# Side-chain swaps in a minibinder against Cse60

The target is sporulation protein Cse60 from Lactobacillaceae.

Target sequence: MTRVKVFSSYHENELDILMNKWLAEHPDINIRDIKLSSSLASVNDDGIPLFTAMVIFTPRTAPI

Starting binder: SKEEEAEKRLLARIAQRLVKVAQKIQKEGPDQLIKALEEELAEAAEDEKPILAAVLEALKQQPPEHQADVLATFIALFYAKANA

Structure prediction before any mutation:
């Protein structure tokens, strides 16, 4: 069944680190897609947009 | 594939629920966003609940003043996948 995991950070490289750490902790999933976006309307005090990554995945099914 | 089309329909249904939340807070104010989303989660189908729960948790981590804009980002991402 399709599941979603969301990551957010004001630093794009931190986002990659968080996502890779989570993926390493869950080797038993099938990744369907990874979507990246930024929101200029959700900027911090320094004018840096919030970056969002969404991992769309399914649990690995039993072996065929 | 049948599985890919079912996933796209599920993600489209999620996006439609989030649009309902966005429309509701335009009428009632952005301070109602978390409550409206919790109401949608309670009414959601079983295959929708895990995804809506993940969205709710992600939105709760954002400052309240940014939550409506972040919701709009999620709507766009779900529709992009549903229409891919």
């Amino acid at each position: 069944m399709t599941r979603v995991k969301v990551f957010s950070s004001y630093h794009e490289n931190e986002l990659d680190i968080l996502m890779n750490k989570w993926l390493a902790e869950h080797p038993d999933i099938n990744i369907r897609d990874i979507k990246l976006s930024s929101s200029l309307a959700s900027v911090n005090d320094d004018g840096i947009p919030l970056f969002t990554a969404m991992v769309i995945f399914t649990p690995r099914t039993a072996p065929i | 594939s049948k599985e890919e089309e079912a996933e796209k329909r599920l993600l489209a249904r999620i996006a439609q629920r989030l649009v309902k939340v966005a429309q509701k807070i335009q009428k009632e104010g952005p301070d109602q966003l978390i409550k409206a989303l919790e109401e949608e989660l309670a009414e959601a189908a079983e295959d929708e609940k895990p995804i809506l729960a993940a969205v709710l948790e992600a939105l709760k981590q954002q400052p309240p003043e940014h939550q409506a804009d972040v919701l709009a980002t999620f709507i766009a991402l779900f529709y992009a996948k549903a229409n891919a």

Every structure and change in binding described here is predicted, not measured.

Round 1. The starting binder, our first template, receives aspartate in place of Pro50. For this variant, predicted binding deteriorates. The proline, in helix 3, rests against target Arg3. An acid might seem a natural partner for arginine, but the variant cannot be placed reliably on the target, so no such pairing can be confirmed.

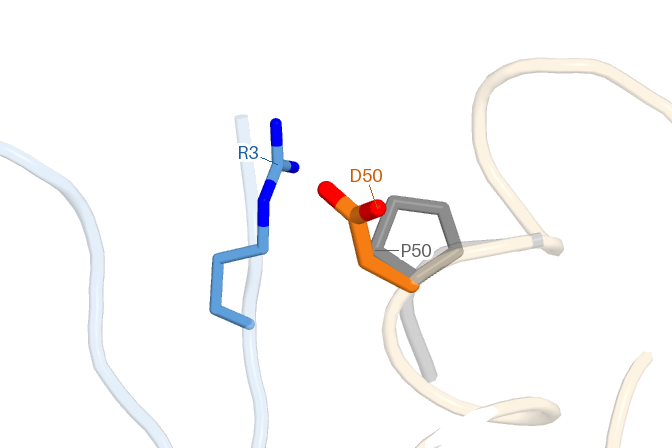
Aspartate in place of Pro50, overlaid on the template's pose near target Arg3, with the old side chain gray, the new one orange and the target blue. Here and below, any dashes link polar atoms that lie close in one sampled model; the text counts only contacts that most of the models share.

Round 2. Phenylalanine in place of both Leu10 and Val70 shifts modelled binding unfavorably. Leu10, in helix 1, only grazes target Thr2, as Val70, in helix 4, does target Ser42 and Leu50. The rings may be too bulky, but no dependable complex emerges, and neither swap can be blamed alone.

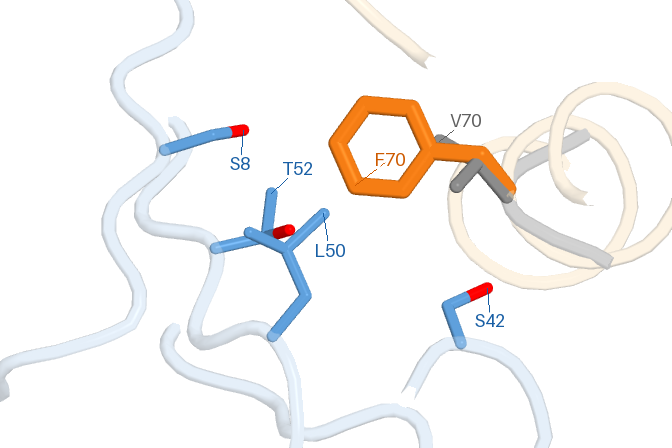
Phenylalanine in place of Val70, overlaid on the template's pose near target Ser8, Ser42, Leu50 and Thr52.

Round 3. The swaps to consider are glutamate in place of Asp47 and phenylalanine in place of Ile51: computed binding worsens. In the template's helix 3, Asp47 meets target Met1, and Ile51 lies against target Thr2 and Val4. A ring could crowd that strand, though the variant's position is too uncertain to tell.

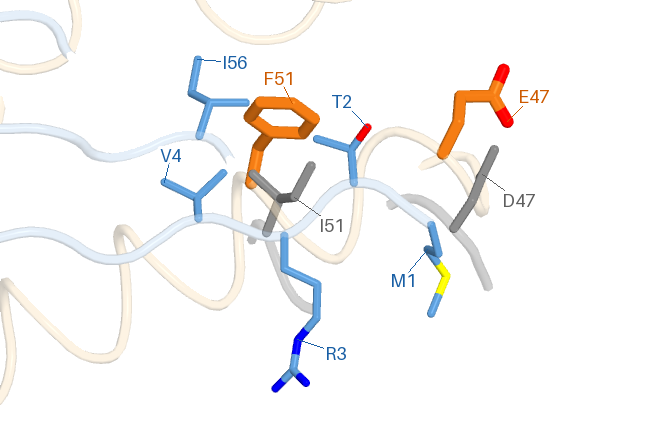
Glutamate in place of Asp47 and phenylalanine in place of Ile51, with target Met1 through Val4 and Ile56.

Round 4. Here leucine in place of Glu4, with isoleucine in place of Pro50, lowers predicted binding. Glu4, in helix 1, skims target Arg32, so a weak charge attraction may go along with the proline's fit against target Arg3. The new contacts cannot be read with confidence.

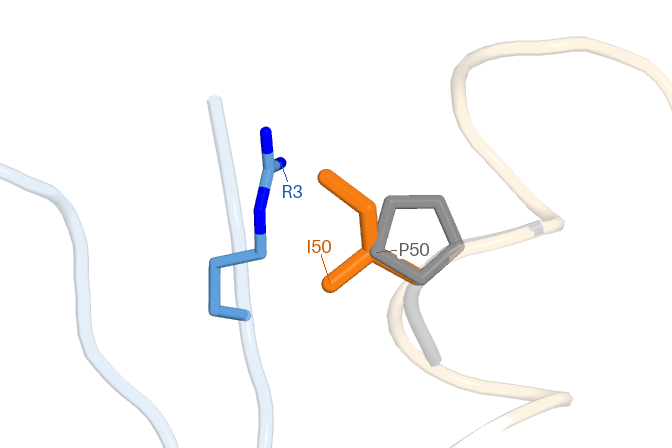
Isoleucine in place of Pro50, overlaid on the template's pose near target Arg3.

Round 5. With isoleucine in place of Asp69, binding is expected to stay about the same. The aspartate, in helix 4, brushes Ala41 and Ser42 in a target loop, while isoleucine settles against that alanine. This nonpolar contact apparently adds little, and the template keeps Asp69.

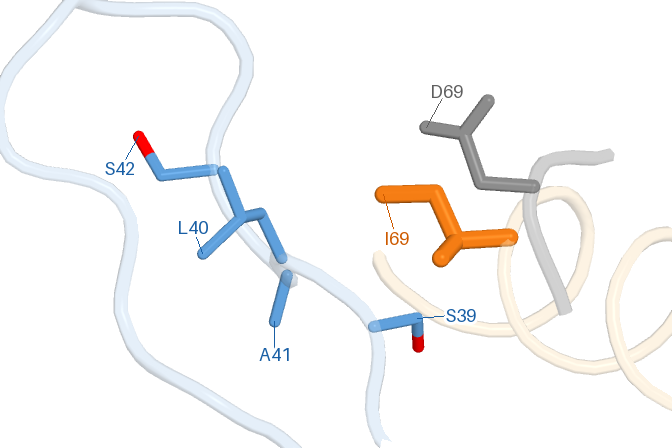
Isoleucine in place of Asp69, with target Ser39 through Ser42.

Round 6. Glutamine in place of both Glu7 and His66 moves computed binding unfavorably. Glu7, in helix 1, hydrogen-bonds to target Thr2 and forms a salt bridge with target Arg32, while His66, in helix 4, touches target Ser42. Neutral glutamine cannot keep a salt bridge, but without a trustworthy pose the cause stays open.

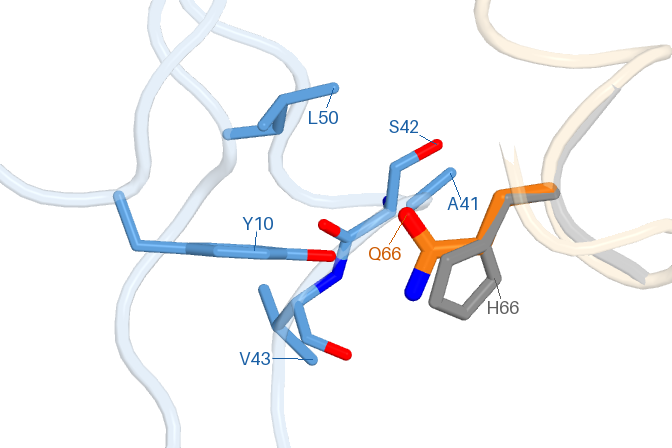
Glutamine in place of His66, overlaid on the template's pose near target Tyr10, Ser42 and Leu50.

Round 7. Next come histidine in place of Ala58 and alanine in place of Lys81: predicted binding improves greatly. In helix 3, His58 keeps alanine's contact with target Val6 and reaches target Ser8 with a hydrogen bond. In helix 4, Ala81 still touches target Lys35 but gives up lysine's packing on target Ile56 and salt bridge with target Asp33. The new bond may help, as may removing a positive charge beside target Lys35, but the credit cannot be divided. Both swaps enter the template.

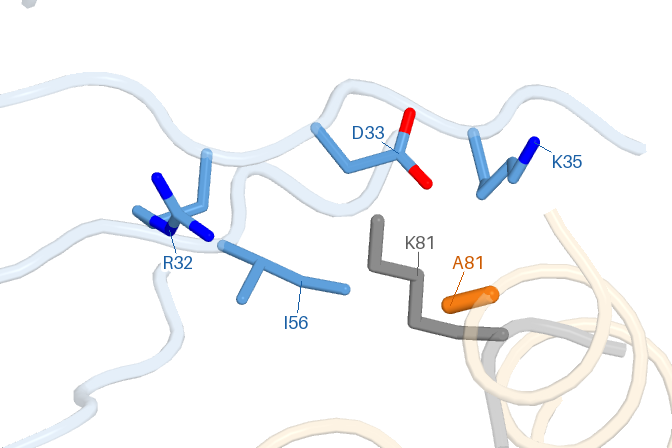
Alanine in place of Lys81, with target Arg32, Asp33, Lys35 and Ile56.

Round 8. Here phenylalanine in place of Leu10, with threonine in place of Pro50, sharply lowers modelled binding. Phe10 now lies against target Thr2, where binder Glu7 loses its packing. Thr50 still meets target Arg3, now joined by binder Ile51, and binder Asp69 reaches target Ser39. These contacts hardly explain so large a drop, though both positions also figure in earlier setbacks.

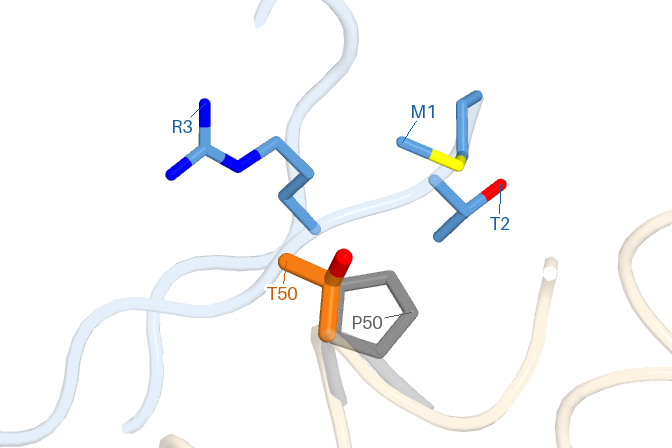
Threonine in place of Pro50, with target Met1, Thr2 and Arg3.

Round 9. For the variant with serine in place of Ala84, predicted binding improves. Alanine, at the binder's tail, scarcely reaches target Asp33 and Lys35. Serine adds a hydroxyl and hydrogen-bonds to that aspartate, plausibly giving it a partner now that binder Lys81 is gone. Ser84 joins the template.

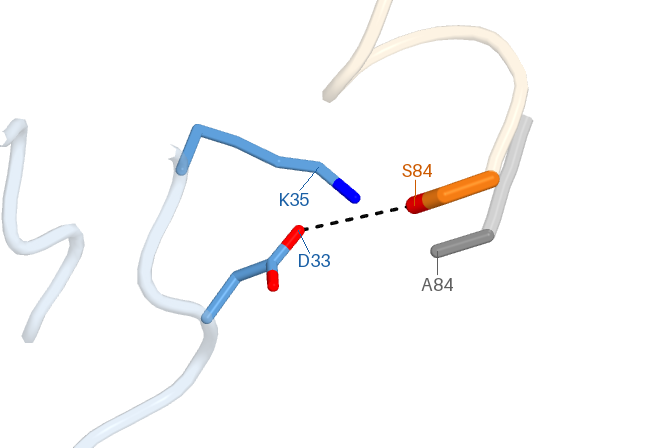
Serine in place of Ala84, with target Asp33 and Lys35.

Round 10. Tyrosine in place of Glu7 leaves computed binding roughly where it was. The ring stays against target Thr2 and Arg32 and extends to target Ile56, but glutamate's hydrogen bond and salt bridge disappear, as does the bond from binder Ser84 to target Asp33. Added packing may offset the polar losses. The template keeps Glu7.

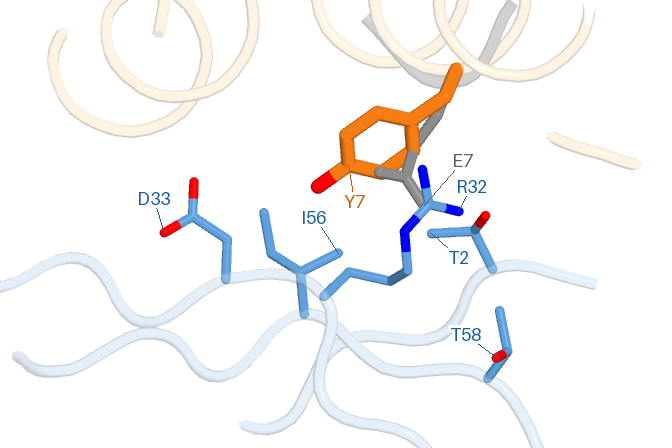
Tyrosine in place of Glu7, with target Thr2, Arg32 and Ile56.

Round 11. The swaps this time are glutamine in place of Glu7 and leucine in place of Phe78: modelled binding worsens. Gln7 touches target Thr2 and Arg32 without the hydrogen bond or salt bridge. Leu78, in helix 4, keeps target Met54 but loses target Val4. Either loss could matter, despite new contacts from binder His58 to target Phe7 and binder Phe74 to target Met54.

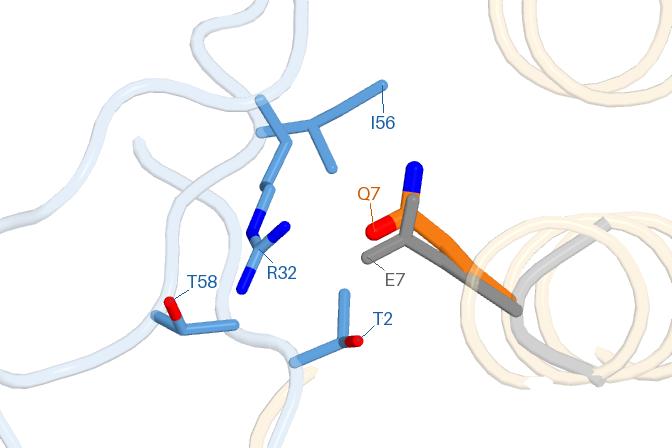
Glutamine in place of Glu7, with target Thr2, Arg32, Ile56 and Thr58.

Round 12. Here asparagine in place of Leu77 keeps predicted binding about steady. This helix 4 position retains target Lys35 and Met54, but trades packing on target Ser37 and Thr52 for a hydrogen bond to that serine. Binder Thr73 now bonds to target Thr52, and binder His58 and His66 gain packing on target Phe7 and Tyr10 respectively, while binder Ser84 loses its bond. The changes seem to cancel, and Leu77 stays.

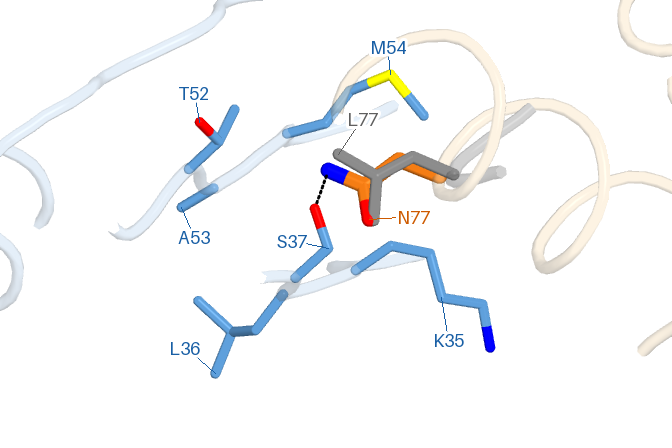
Asparagine in place of Leu77, with target Lys35, Ser37, Thr52 and Met54.

Round 13. With glutamine in place of His66 and tyrosine in place of Leu77, binding is expected to deteriorate severely. In this template His66 hydrogen-bonds to target Tyr10, and Leu77 sits across the target's strands. Tyrosine may be too large where leucine and asparagine fit, but no reliable pose shows this, and Gln66 also features in round 6's decline.

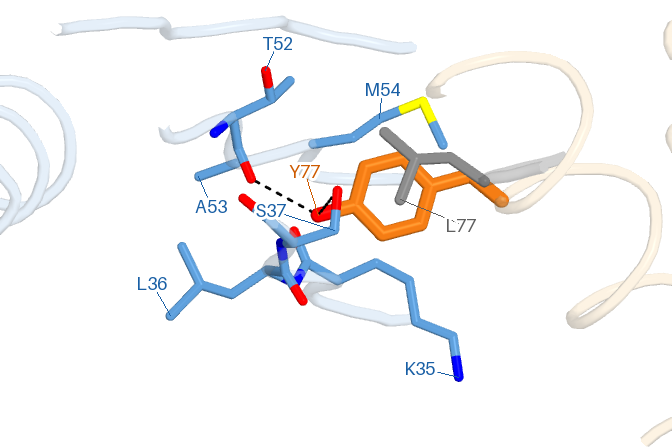
Tyrosine in place of Leu77, with target Lys35, Ser37, Thr52 and Met54.

Round 14. Tyrosine in place of Ile51 shifts computed binding unfavorably. The ring keeps target Thr2 and Val4 and adds target Met54 and Ile56, but the binder moves. Its Ala54 and His58 gain packing along target Val6 to Ser8, while its Glu7 loses hold of target Thr2 and its packing on target Arg32. The extra bulk seems to cost more elsewhere than it earns locally.

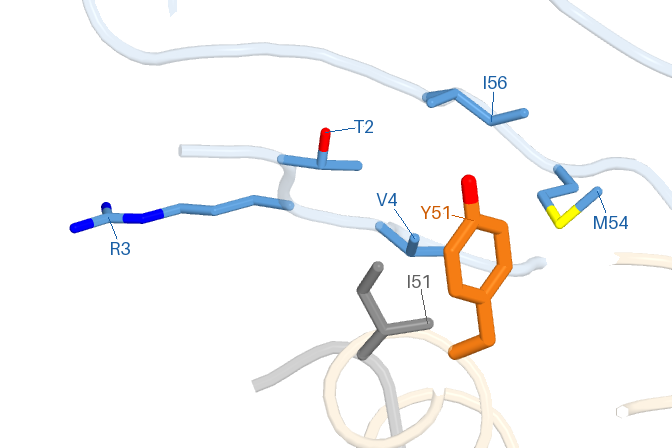
Tyrosine in place of Ile51, with target Thr2, Val4, Met54 and Ile56.

Round 15. The swap to consider is threonine in place of Leu10: predicted binding holds. Leucine's glancing contact with target Thr2 gives way to no consistent contact, while binder His58 gains packing on target Ser8. Position 10 appears to contribute little directly, and the template is unchanged.

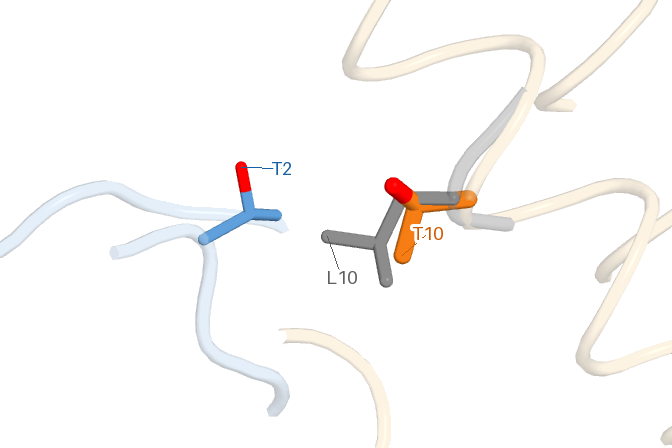
Threonine in place of Leu10, with target Thr2.

Round 16. Here leucine in place of Phe74 raises modelled binding. This helix 4 position keeps target Val6 and adds target Thr52. Binder His58 gains a hydrogen bond to the backbone of target Val6 and packs against target Phe7 and Ser8, although binder Ser84 loses its bond to target Asp33. The smaller side chain may let the helices seat more closely. Leu74 enters the template.

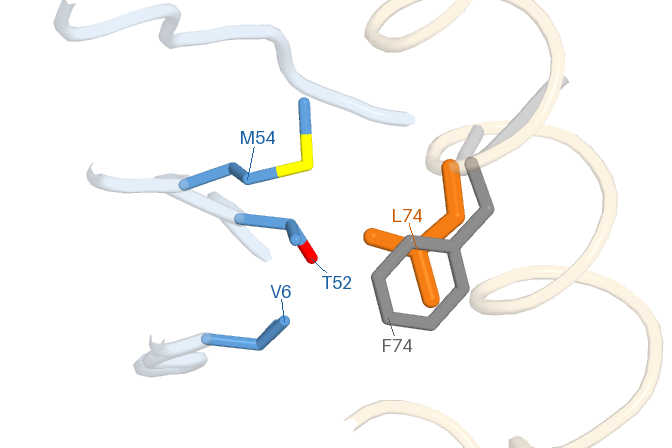
Leucine in place of Phe74, with target Val6, Thr52 and Met54.

Round 17. For the variant with asparagine in place of Asp69, predicted binding is essentially unchanged. The template's aspartate touches and hydrogen-bonds to target Ser42. Asparagine instead bonds to the backbone of target Leu40 and, through its own backbone, to target Ser39, which binder Thr73 also engages. The two polar arrangements seem comparable, and Asp69 stays.

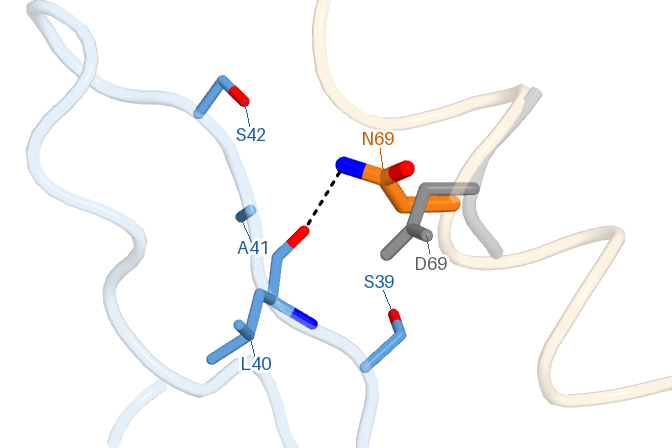
Asparagine in place of Asp69, with target Ser39 through Ser42.

The best design overall is the template from round 16, carrying His58, Leu74, Ala81 and Ser84. It is predicted to bind far better than the start, and its interface is modelled with confidence.

Final binder: SKEEEAEKRLLARIAQRLVKVAQKIQKEGPDQLIKALEEELAEAAEDEKPILAAVLEHLKQQPPEHQADVLATLIALFYAAANS

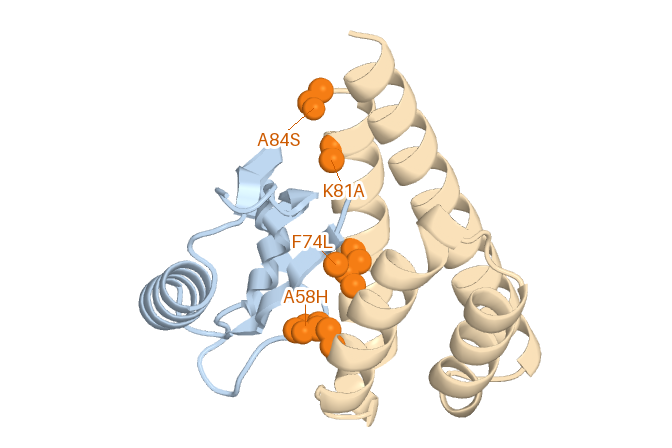
The final complex, with the target pale blue, the binder pale orange and side chains that differ from the start as orange spheres.

The predictions favor a binder that covers the target's strands with well-sized nonpolar side chains. Binder Ile51, Ala54 and Phe78 gather at target Val4, while binder Leu74 and Leu77 cover target Val6, Thr52 and Met54. Leucine is preferred to phenylalanine at binder position 74, and position 77 also accepts asparagine.

Around this patch, they favor polar partners: binder His58 for target Ser8 and the Val6 backbone, binder His66 for target Tyr10, and binder Glu7 for target Thr2 and Arg32, where tyrosine serves about equally. The binder's His58 is supported only together with its small Ala81. Serine is favored at binder position 84, although its hydrogen bond is absent from the final model, and position 69 is tolerant.

They argue against aspartate at binder position 50 and tyrosine at 51; indeed, every variant that replaces Pro50 or puts a ring at 51 fares worse. Phenylalanine at 10 or 70, glutamine at 7 or 66, tyrosine at 77 and leucine at 78 are suspect only from paired swaps. On this target, predicted binding seems to depend more on side chains that fit than on added bulk.